# Fitting an antibody to a chagasin domain

How does an antibody hold a surface where exposed greasy side chains and a strand's backbone lie among charged and polar groups? It must cover the hydrophobic parts without leaving polar atoms short of partners. Our target is a proteinase inhibitor I42 chagasin domain-containing protein from Flavobacteriaceae, possibly just one domain of it.

Target sequence: MLSIGLVTIGCGRPITKNDNGRIIELSEDDVFTIKLKEPVQSEYEWSIVSKNNHIKLTEPIIRNDTDISTEFTFEFKTVGTGEDFLKLVYTNGPFIKDSFELRVIVGTIGRIEANER

Starting antibody Fv: VH: QVQLVQSGAEVKETGESLNISCKVSGNNFDFYSYSWVRQMPGNGLEWMGRIYLLFNKINYRPSFQGHVTISADKSTSTAYLQWRSLKASDTAMYYCARKPIYEVDEDDEDDGEDIWGQGTMVTVSS VL: EIVMTQSPLTLPVTPGAPASISCRSSQSLVHVDGLSVLDWYLQKPGQSPQLLIYLASNRASGVPDRFSGSGSGTDFTLKISRVEAEDVGVYYCMQFKGQSDFGQGTRLEIK

Predicted complex (target, then binder):
């Protein structure tokens, strides 16, 4: 189940900036959510810059603005077994302010047999 | 020393396709944006579009959207400008140019390393 | 689209005299972090354009200190403190806040 050095994140808990650089392990047809919160800044956006074969967005990126913050929500579904290196960037035009990375390991329904790294 | 070396001059007819290239020497191809700029004979500079490799994003001037395609190949450090069907009004000099992507914490400045290719003359006859 | 308007369009200058080129944008070029996303280029006869000034006021590497840029928002100025023969060419401002737009160009000539 858990491997040495791996963190398994169950369904339903959003992934946040505190999870940057982590490894998550999921089954096929799992869903997961990334929520990235920023101070109110009307012109920067988080976006996906990695090319991924085993996860896909299920809906457009959601931006929710409040008086004190902006939150970006990414809803993903796993597709087929394998490994993706997800990268998001926080940019406006030619400027980059932040990045987020997540290694996603997708196994067969039930368990990943060769997972470990 | 970084250079942007463009493919050679082209003489084409209307309706033909064309792919011109811009090969970048040196490291860090991914950390810049690459623009294509048109200069019609006797005229000024006109920005056509830009590819951000780091952001995996392409911006086009609307008048060129659908008429040209901008792309890049990371394995060969080459940017491309492509036409599916040339028009006589495509006769011009075409430049590629790179611009830095600016990191907000800016202690390590990129110092304006814009570099331009030598240009590719495209002549389209009807 | 941001309309970039340069003046003058032709600038005859006596060698050694100062020169000033104006660039105005139809919208503010101030980025949310306070930087103005405007560059200045020189295209010498028969050559590719070369960067002179980036982000409104920063000289590019190798550009002589007689060139300076100033301004913010919608009004920008390129100054040459003492024009030399090698400064002949067409000067362009360019905005890059989203897409990019060049000014019409200013042709600097020695008279």
């Amino acid at each position: 189940m858990l491997s040495i050095g791996l963190v398994t994140i169950g369904c339903g808990r959003p992934i946040t900036k505190n999870d940057n650089g982590r490894i998550i392990e999921l089954s096929e047809d799992d869903v997961f959510t990334i929520k990235l919160k920023e101070p109110v800044q009307s012109e920067y956006e988080w976006s996906i810059v990695s090319k991924n074969n085993h996860i896909k967005l299920t809906e457009p990126i959601i931006r929710n603005d409040t008086d004190i913050s902006t939150e970006f929500t990414f809803e993903f579904k796993t597709v087929g077994t394998g490994e993706d290196f997800l990268k998001l960037v926080y940019t406006n035009g030619p400027f980059i302010k932040d990045s987020f990375e997540l290694r996603v390991i997708v196994g067969t329904i039930g368990r990943i047999e060769a997972n470990e790294r | 020393q970084v250079q942007l070396v463009q493919s050679g001059a082209e003489v084409k007819e209307t309706g033909e396709s064309l792919n011109i290239s811009c090969k970048v020497s040196g490291n860090n191809f991914d950390f810049y944006s690459y623009s294509w700029v048109r200069q019609m004979p006797g005229n000024g500079l006109e920005w056509m579009g830009r590819i951000y490799l780091l952001f995996n994003k392409i911006n086009y001037r609307p008048s060129f959207q659908g008429h040209v395609t901008i792309s890049a190949d990371k394995s060969t450090s080459t940017a491309y400008l492509q036409w599916r069907s040339l028009k006589a009004s495509d006769t011009a000099m075409y430049y590629c140019a790179r611009k830095p992507i600016y990191e907000v914490d800016e202690d390590d400045e990129d110092d304006g390393e814009d570099i331009w290719g030598q240009g590719t003359m495209v002549t389209v006859s009807s | 689209e941001i309309v970039m308007t340069q003046s003058p369009l032709t600038l005859p200058v006596t060698p050694g005299a100062p020169a000033s080129i104006s660039c105005r944008s139809s919208q503010s070029l101030v980025h949310v972090d306070g930087l103005s996303v405007l560059d200045w280029y020189l295209q010498k006869p028969g050559q590719s354009p070369q960067l002179l000034i980036y982000l409104a006021s920063n000289r590019a590497s190798g550009v002589p200190d007689r060139f300076s840029g100033s301004g913010s928002g919608t009004d920008f100025t390129l100054k040459i403190s003492r024009v030399e023969a090698e400064d002949v060419g067409v000067y362009y401002c360019m905005q890059f806040k989203g897409q990019s737009d060049f000014g019409q160009g200013t042709r600097l000539e020695i008279k």

None of these binders has been made or assayed, and all structures and outcomes are computed. Numbering is sequential along each chain. Binder residues carry the label VH or VL, and the starting design is our first running best.

## Round 1

Problem: True or false: relative to the running best, VL H31N is predicted to favor binding.

Solution: True, and it is carried forward. In CDR-L1, histidine lies against target Y44, N92 and F95 and hydrogen-bonds to N92. Asparagine only grazes target E43, N92 and F95, so its own contacts do not explain the gain. A new salt bridge from VL K97 to target E43 may contribute.

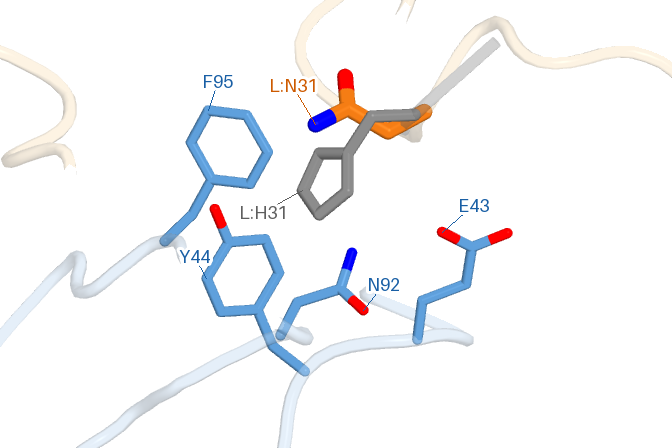
VL H31N, with the old side chain gray, the new one orange, and target E43, Y44, N92 and F95 blue. Only one of the repeated predictions is pictured each time, with dashes for its possible hydrogen bonds; the text counts only contacts that most of the models share.

## Round 2

Problem: Does VH Y52V/F55M/N56I/V104W weaken or strengthen the grip?

Solution: It greatly weakens the predicted grip. In CDR-H2, VH 52 loses target G93 and P94, VH 55 keeps T91 but loses I96, and VH 56 no longer brushes V49. In CDR-H3, tryptophan keeps the backbone bond to target I96 and adds a hydrogen bond to K97, but leaves F95. The salt bridge to target E43 also goes. Lost hydrophobic cover is a plausible cause, though no single replacement can be blamed.

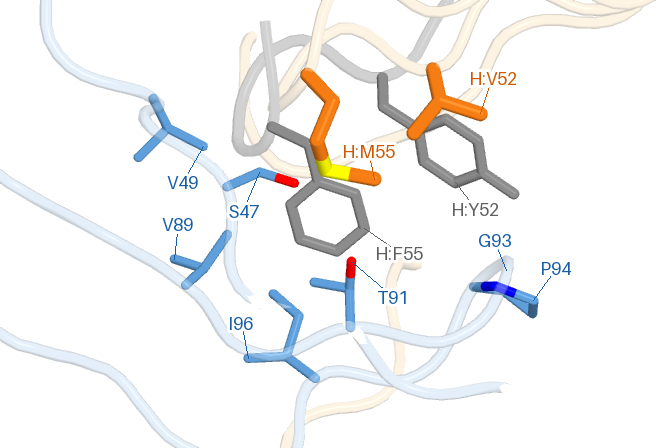
VH F55M and Y52V with target T91, G93, P94 and I96.

## Round 3

Problem: Can VL N31K be regarded as beneficial for engaging the target?

Solution: No, it is predicted to be detrimental. Lysine rests on target N92 and F95, which asparagine only skims. However, VL V32 trades target E43 for F95, and VL D33 loses its hydrogen bond and packing with target Y44. The longer, positive side chain seems to gain contact at its neighbors' expense.

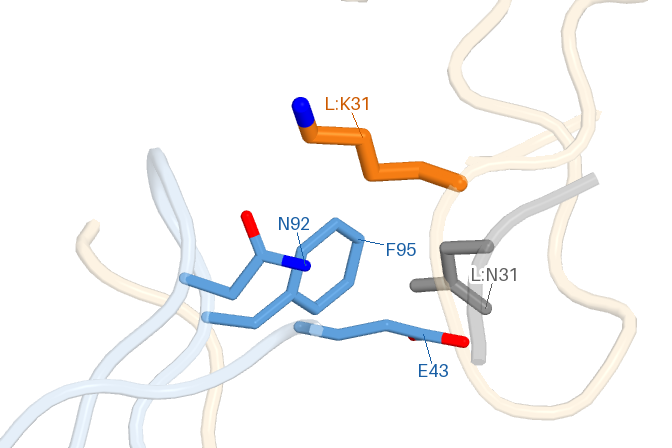
VL N31K with target E43, N92 and F95.

## Round 4

Problem: Does VH I101L/V104I give better affinity than the running best has?

Solution: Yes, better predicted affinity, and both CDR-H3 replacements are kept. VH L101 reaches target P94 as well as I96. VH I104 retains valine's contacts with target F95 and K97 and its backbone bond to I96, and now also presses against I96.

Elsewhere, VH L54 meets target V49, VL L55 meets F95, VH F55 shifts from I96 to V89, and the bridge to E43 is lost. A closer hydrophobic fit probably helps, but we cannot divide the credit.

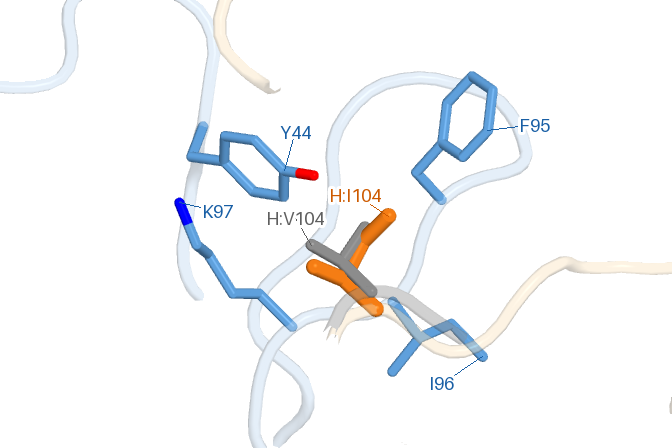
VH V104I with target Y44, F95, I96 and K97.

## Round 5

Problem: True or false: VH L54E is expected to favor binding.

Solution: False; predicted binding is about the same, and leucine stays. This CDR-H2 position exchanges nonpolar contact with target V49 for a salt bridge to K87, while VH F55 regains target I96. The charge pair may only repay the lost packing and the cost of shedding water.

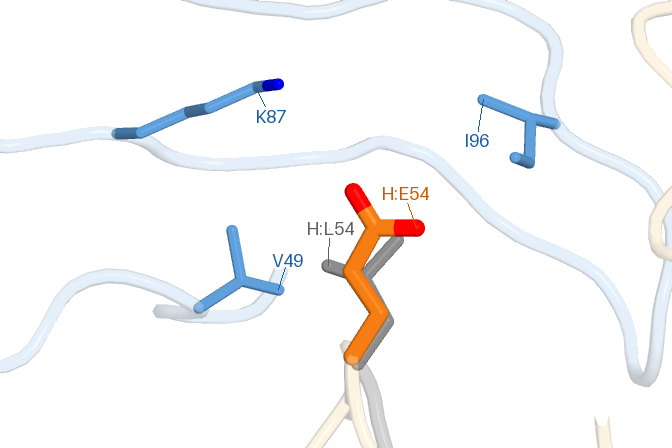
VH L54E with target V49, K87 and I96.

## Round 6

Problem: Would you say VH F31S loosens or tightens the grip?

Solution: Neither; the modelled grip is essentially unchanged, and the running best stands. Neither phenylalanine nor serine makes lasting contact with the target from this CDR-H1 position, which probably explains the indifference.

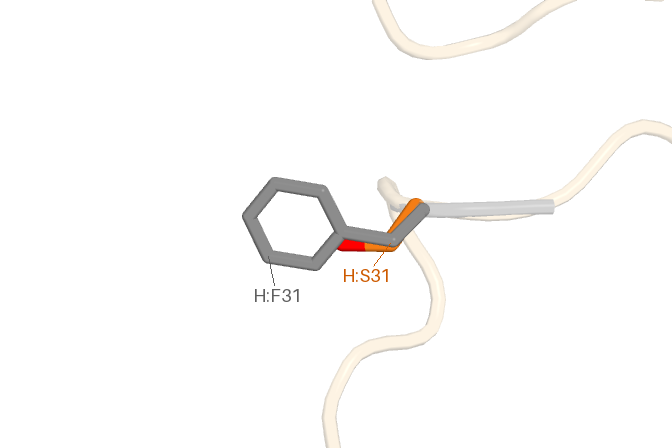
VH F31S, with no target residue near enough to draw.

## Round 7

Problem: Can we count VH D114F with VL L35V as beneficial?

Solution: No, the pair is computed to be detrimental. VH 114 in CDR-H3 has no stable target contact before or after, and VL 35 in CDR-L1 touches target F95 either way. The contacts leave this loss unexplained.

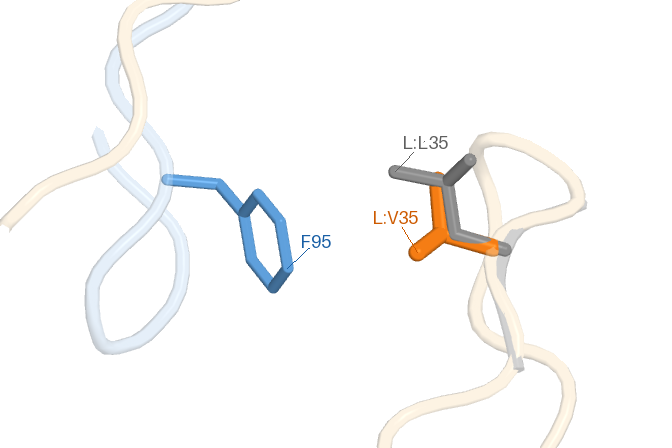
VL L35V with target F95.

## Round 8

Problem: Does VH Y52F/Y102F with VL N31Y/V37R improve affinity?

Solution: No, predicted affinity is far poorer, and the variant cannot be placed reliably on the target. In the running best, VH Y52 covers target G93 and P94, VH Y102 covers P94 and F95, and VL V37 and, faintly, VL N31 touch F95. Arginine's charge may be unwelcome beside that ring, but this is conjecture.

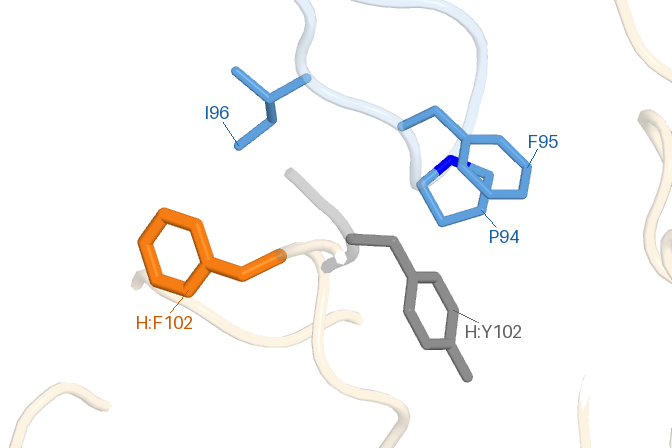
VH Y102F, laid onto the earlier design's pose, with target P94, F95 and I96.

## Round 9

Problem: True or false: VH Y52H/L54F with VL N31D/D33E would favor binding.

Solution: False; it is predicted to disfavor binding strongly, and no trustworthy bound arrangement emerges. Beforehand, the VH positions contact target G93, P94 and V49, while the VL positions contact Y44, F95 and K97. The replacements could upset both packing and charge placement, but we have no new contacts to judge by.

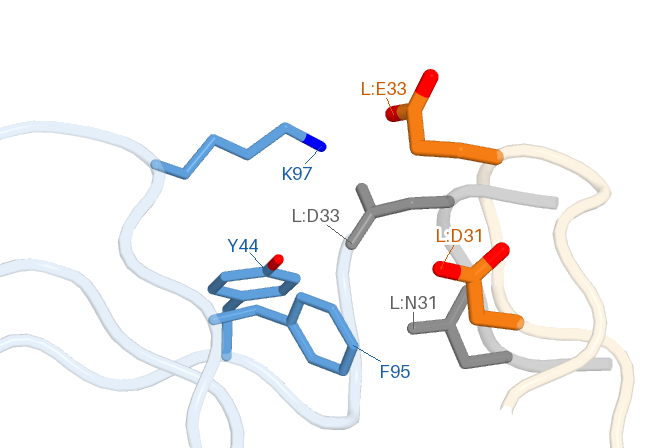
VL D33E and N31D, laid onto the earlier design's pose, with target Y44, F95 and K97.

## Round 10

Problem: Does VH Y34F/F55N/E103I/I104V weaken or strengthen the hold?

Solution: Neither; the predicted hold is about equal, so the set is left behind. VH 55 gives up packing on target V89 and T91 for glancing contact with S47, V49 and T91. VH 103 eases off target I96, VH 104 loses K97, and VH 34 remains out of contact. Meanwhile VH L54 gains target V89 and I96, perhaps offsetting the losses.

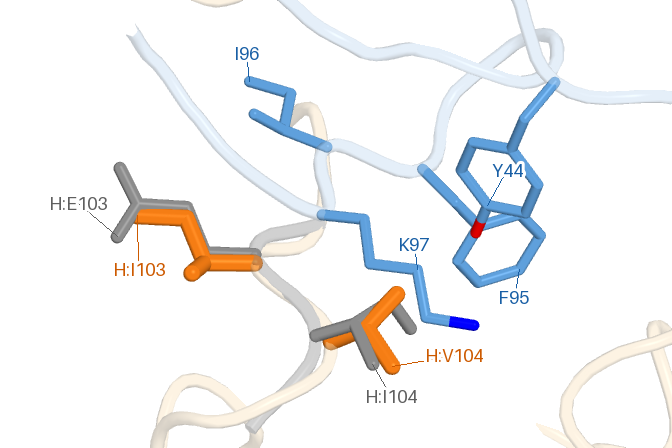
VH I104V and E103I with target Y44, F95, I96 and K97.

## Round 11

Problem: Is VL V37M beneficial for engagement?

Solution: No, it is expected to be detrimental. Valine in CDR-L1 touches target F95, and methionine reaches P94 too, so the contacts alone do not explain the decline. Perhaps a compact, branched side chain suits this space better than a long, flexible one.

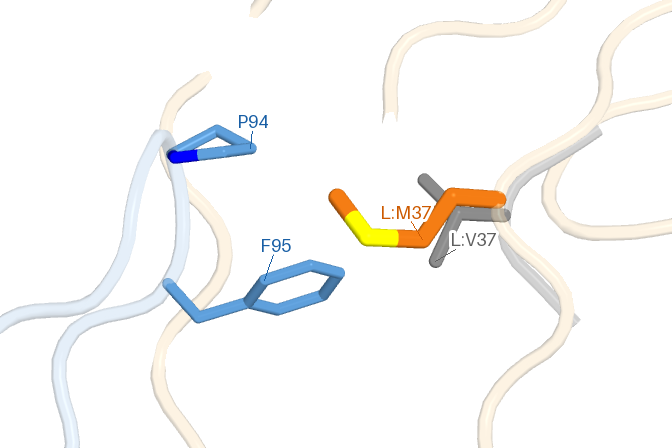
VL V37M with target P94 and F95.

## Round 12

Problem: Does VH Y52F/Y102L give better affinity than the running best?

Solution: No, poorer predicted affinity. VH F52 still covers target G93 and P94. VH L102 preserves the backbone bonds to target P94 and I96 and the contact with F95, but stops packing against P94. VH I104 also loses its packing with target I96. A broad ring may cover proline better, although the hydroxyl removed at VH 52 could matter too.

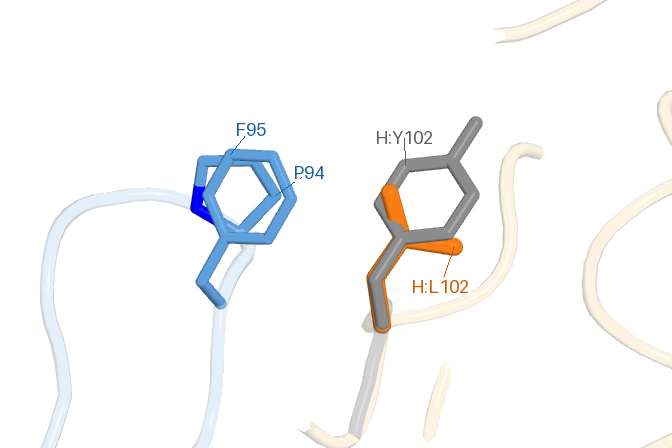
VH Y102L with target P94 and F95.

## Round 13

Problem: True or false: VH D105S with VL D33G would favor binding.

Solution: False; predicted binding is far worse. VL D33 leans on target Y44, hydrogen-bonds to it and forms a salt bridge with K97. Glycine does none of this, and VH I104 again loses packing with target I96. VH 105 has no persistent contact either way, making VL D33G the likelier cause, though it is not tried alone.

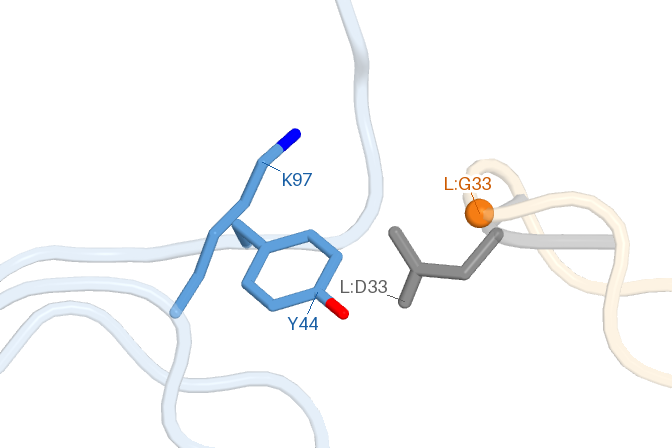
VL D33G with target Y44 and K97.

## Round 14

Problem: Does VH Y32F/F55N/E103I/D108F weaken or strengthen the grip?

Solution: It strengthens the predicted grip and becomes the running best. VH N55 replaces packing on target V89 and T91 with hydrogen bonds to S47 and T91, whose hydroxyls suit an amide. VH I103 contacts target I96, as glutamate does, and VH L54 gains V89 and I96. VH 32 and 108 make no lasting target contact before or after.

Recall that VH F55N/E103I brings no net gain in round 10. The accompanying replacements therefore seem to matter, and none earns sole credit.

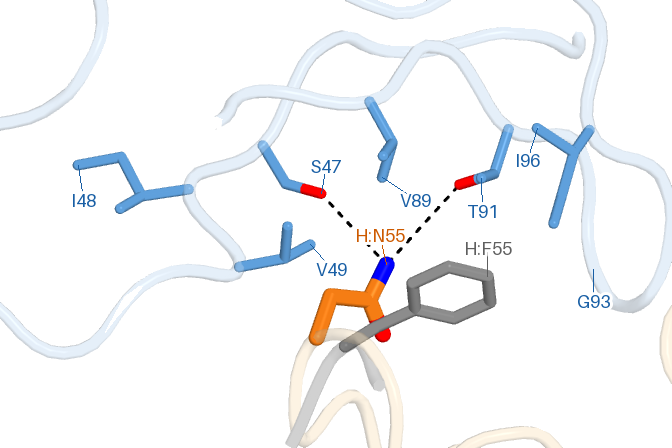
VH F55N with target S47, V49, V89, T91 and I96.

## What this target asks of a binder

The overall best design carries VL H31N and VH Y32F/F55N/I101L/E103I/V104I/D108F. It is predicted to bind far better than the start, with moderate confidence in the modelled interface.

Final sequence: VH: QVQLVQSGAEVKETGESLNISCKVSGNNFDFFSYSWVRQMPGNGLEWMGRIYLLNNKINYRPSFQGHVTISADKSTSTAYLQWRSLKASDTAMYYCARKPLYIIDEDFEDDGEDIWGQGTMVTVSS VL: EIVMTQSPLTLPVTPGAPASISCRSSQSLVNVDGLSVLDWYLQKPGQSPQLLIYLASNRASGVPDRFSGSGSGTDFTLKISRVEAEDVGVYYCMQFKGQSDFGQGTRLEIK

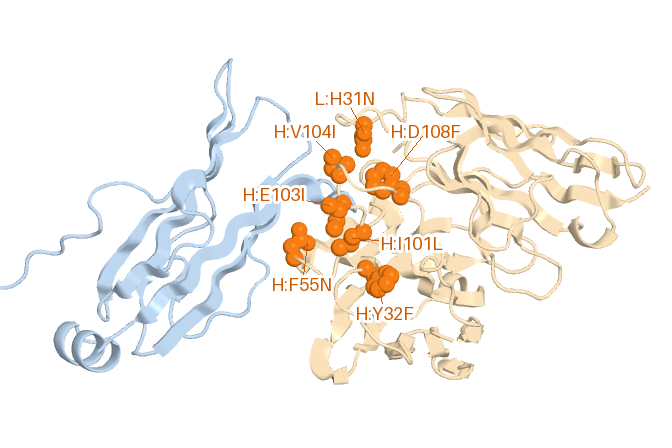
The final complex, with the target pale blue, the binder pale orange and side chains that differ from the start as orange spheres.

The predictions favor backbone pairing surrounded by hydrophobic cover. VH Y102 and I104 hydrogen-bond to the target backbone at P94 and I96. Aliphatic side chains at VH 54, 101, 103 and 104 gather around target I96, tyrosines at VH 52 and 102 cover P94, and VL L35, V37, L55 and F96 enclose F95.

At the rim, the favored design supplies polar partners: VL D33 for target Y44 and K97, VH N55 for S47 and T91, and VH K57 for E45. At VL 31, asparagine fares better than histidine or lysine.

The predictions argue against lengthening VL V37 and, less certainly because those replacements come in groups, against removing VL D33 or either tyrosine covering target P94. Judge any added contact together with what its neighbors lose.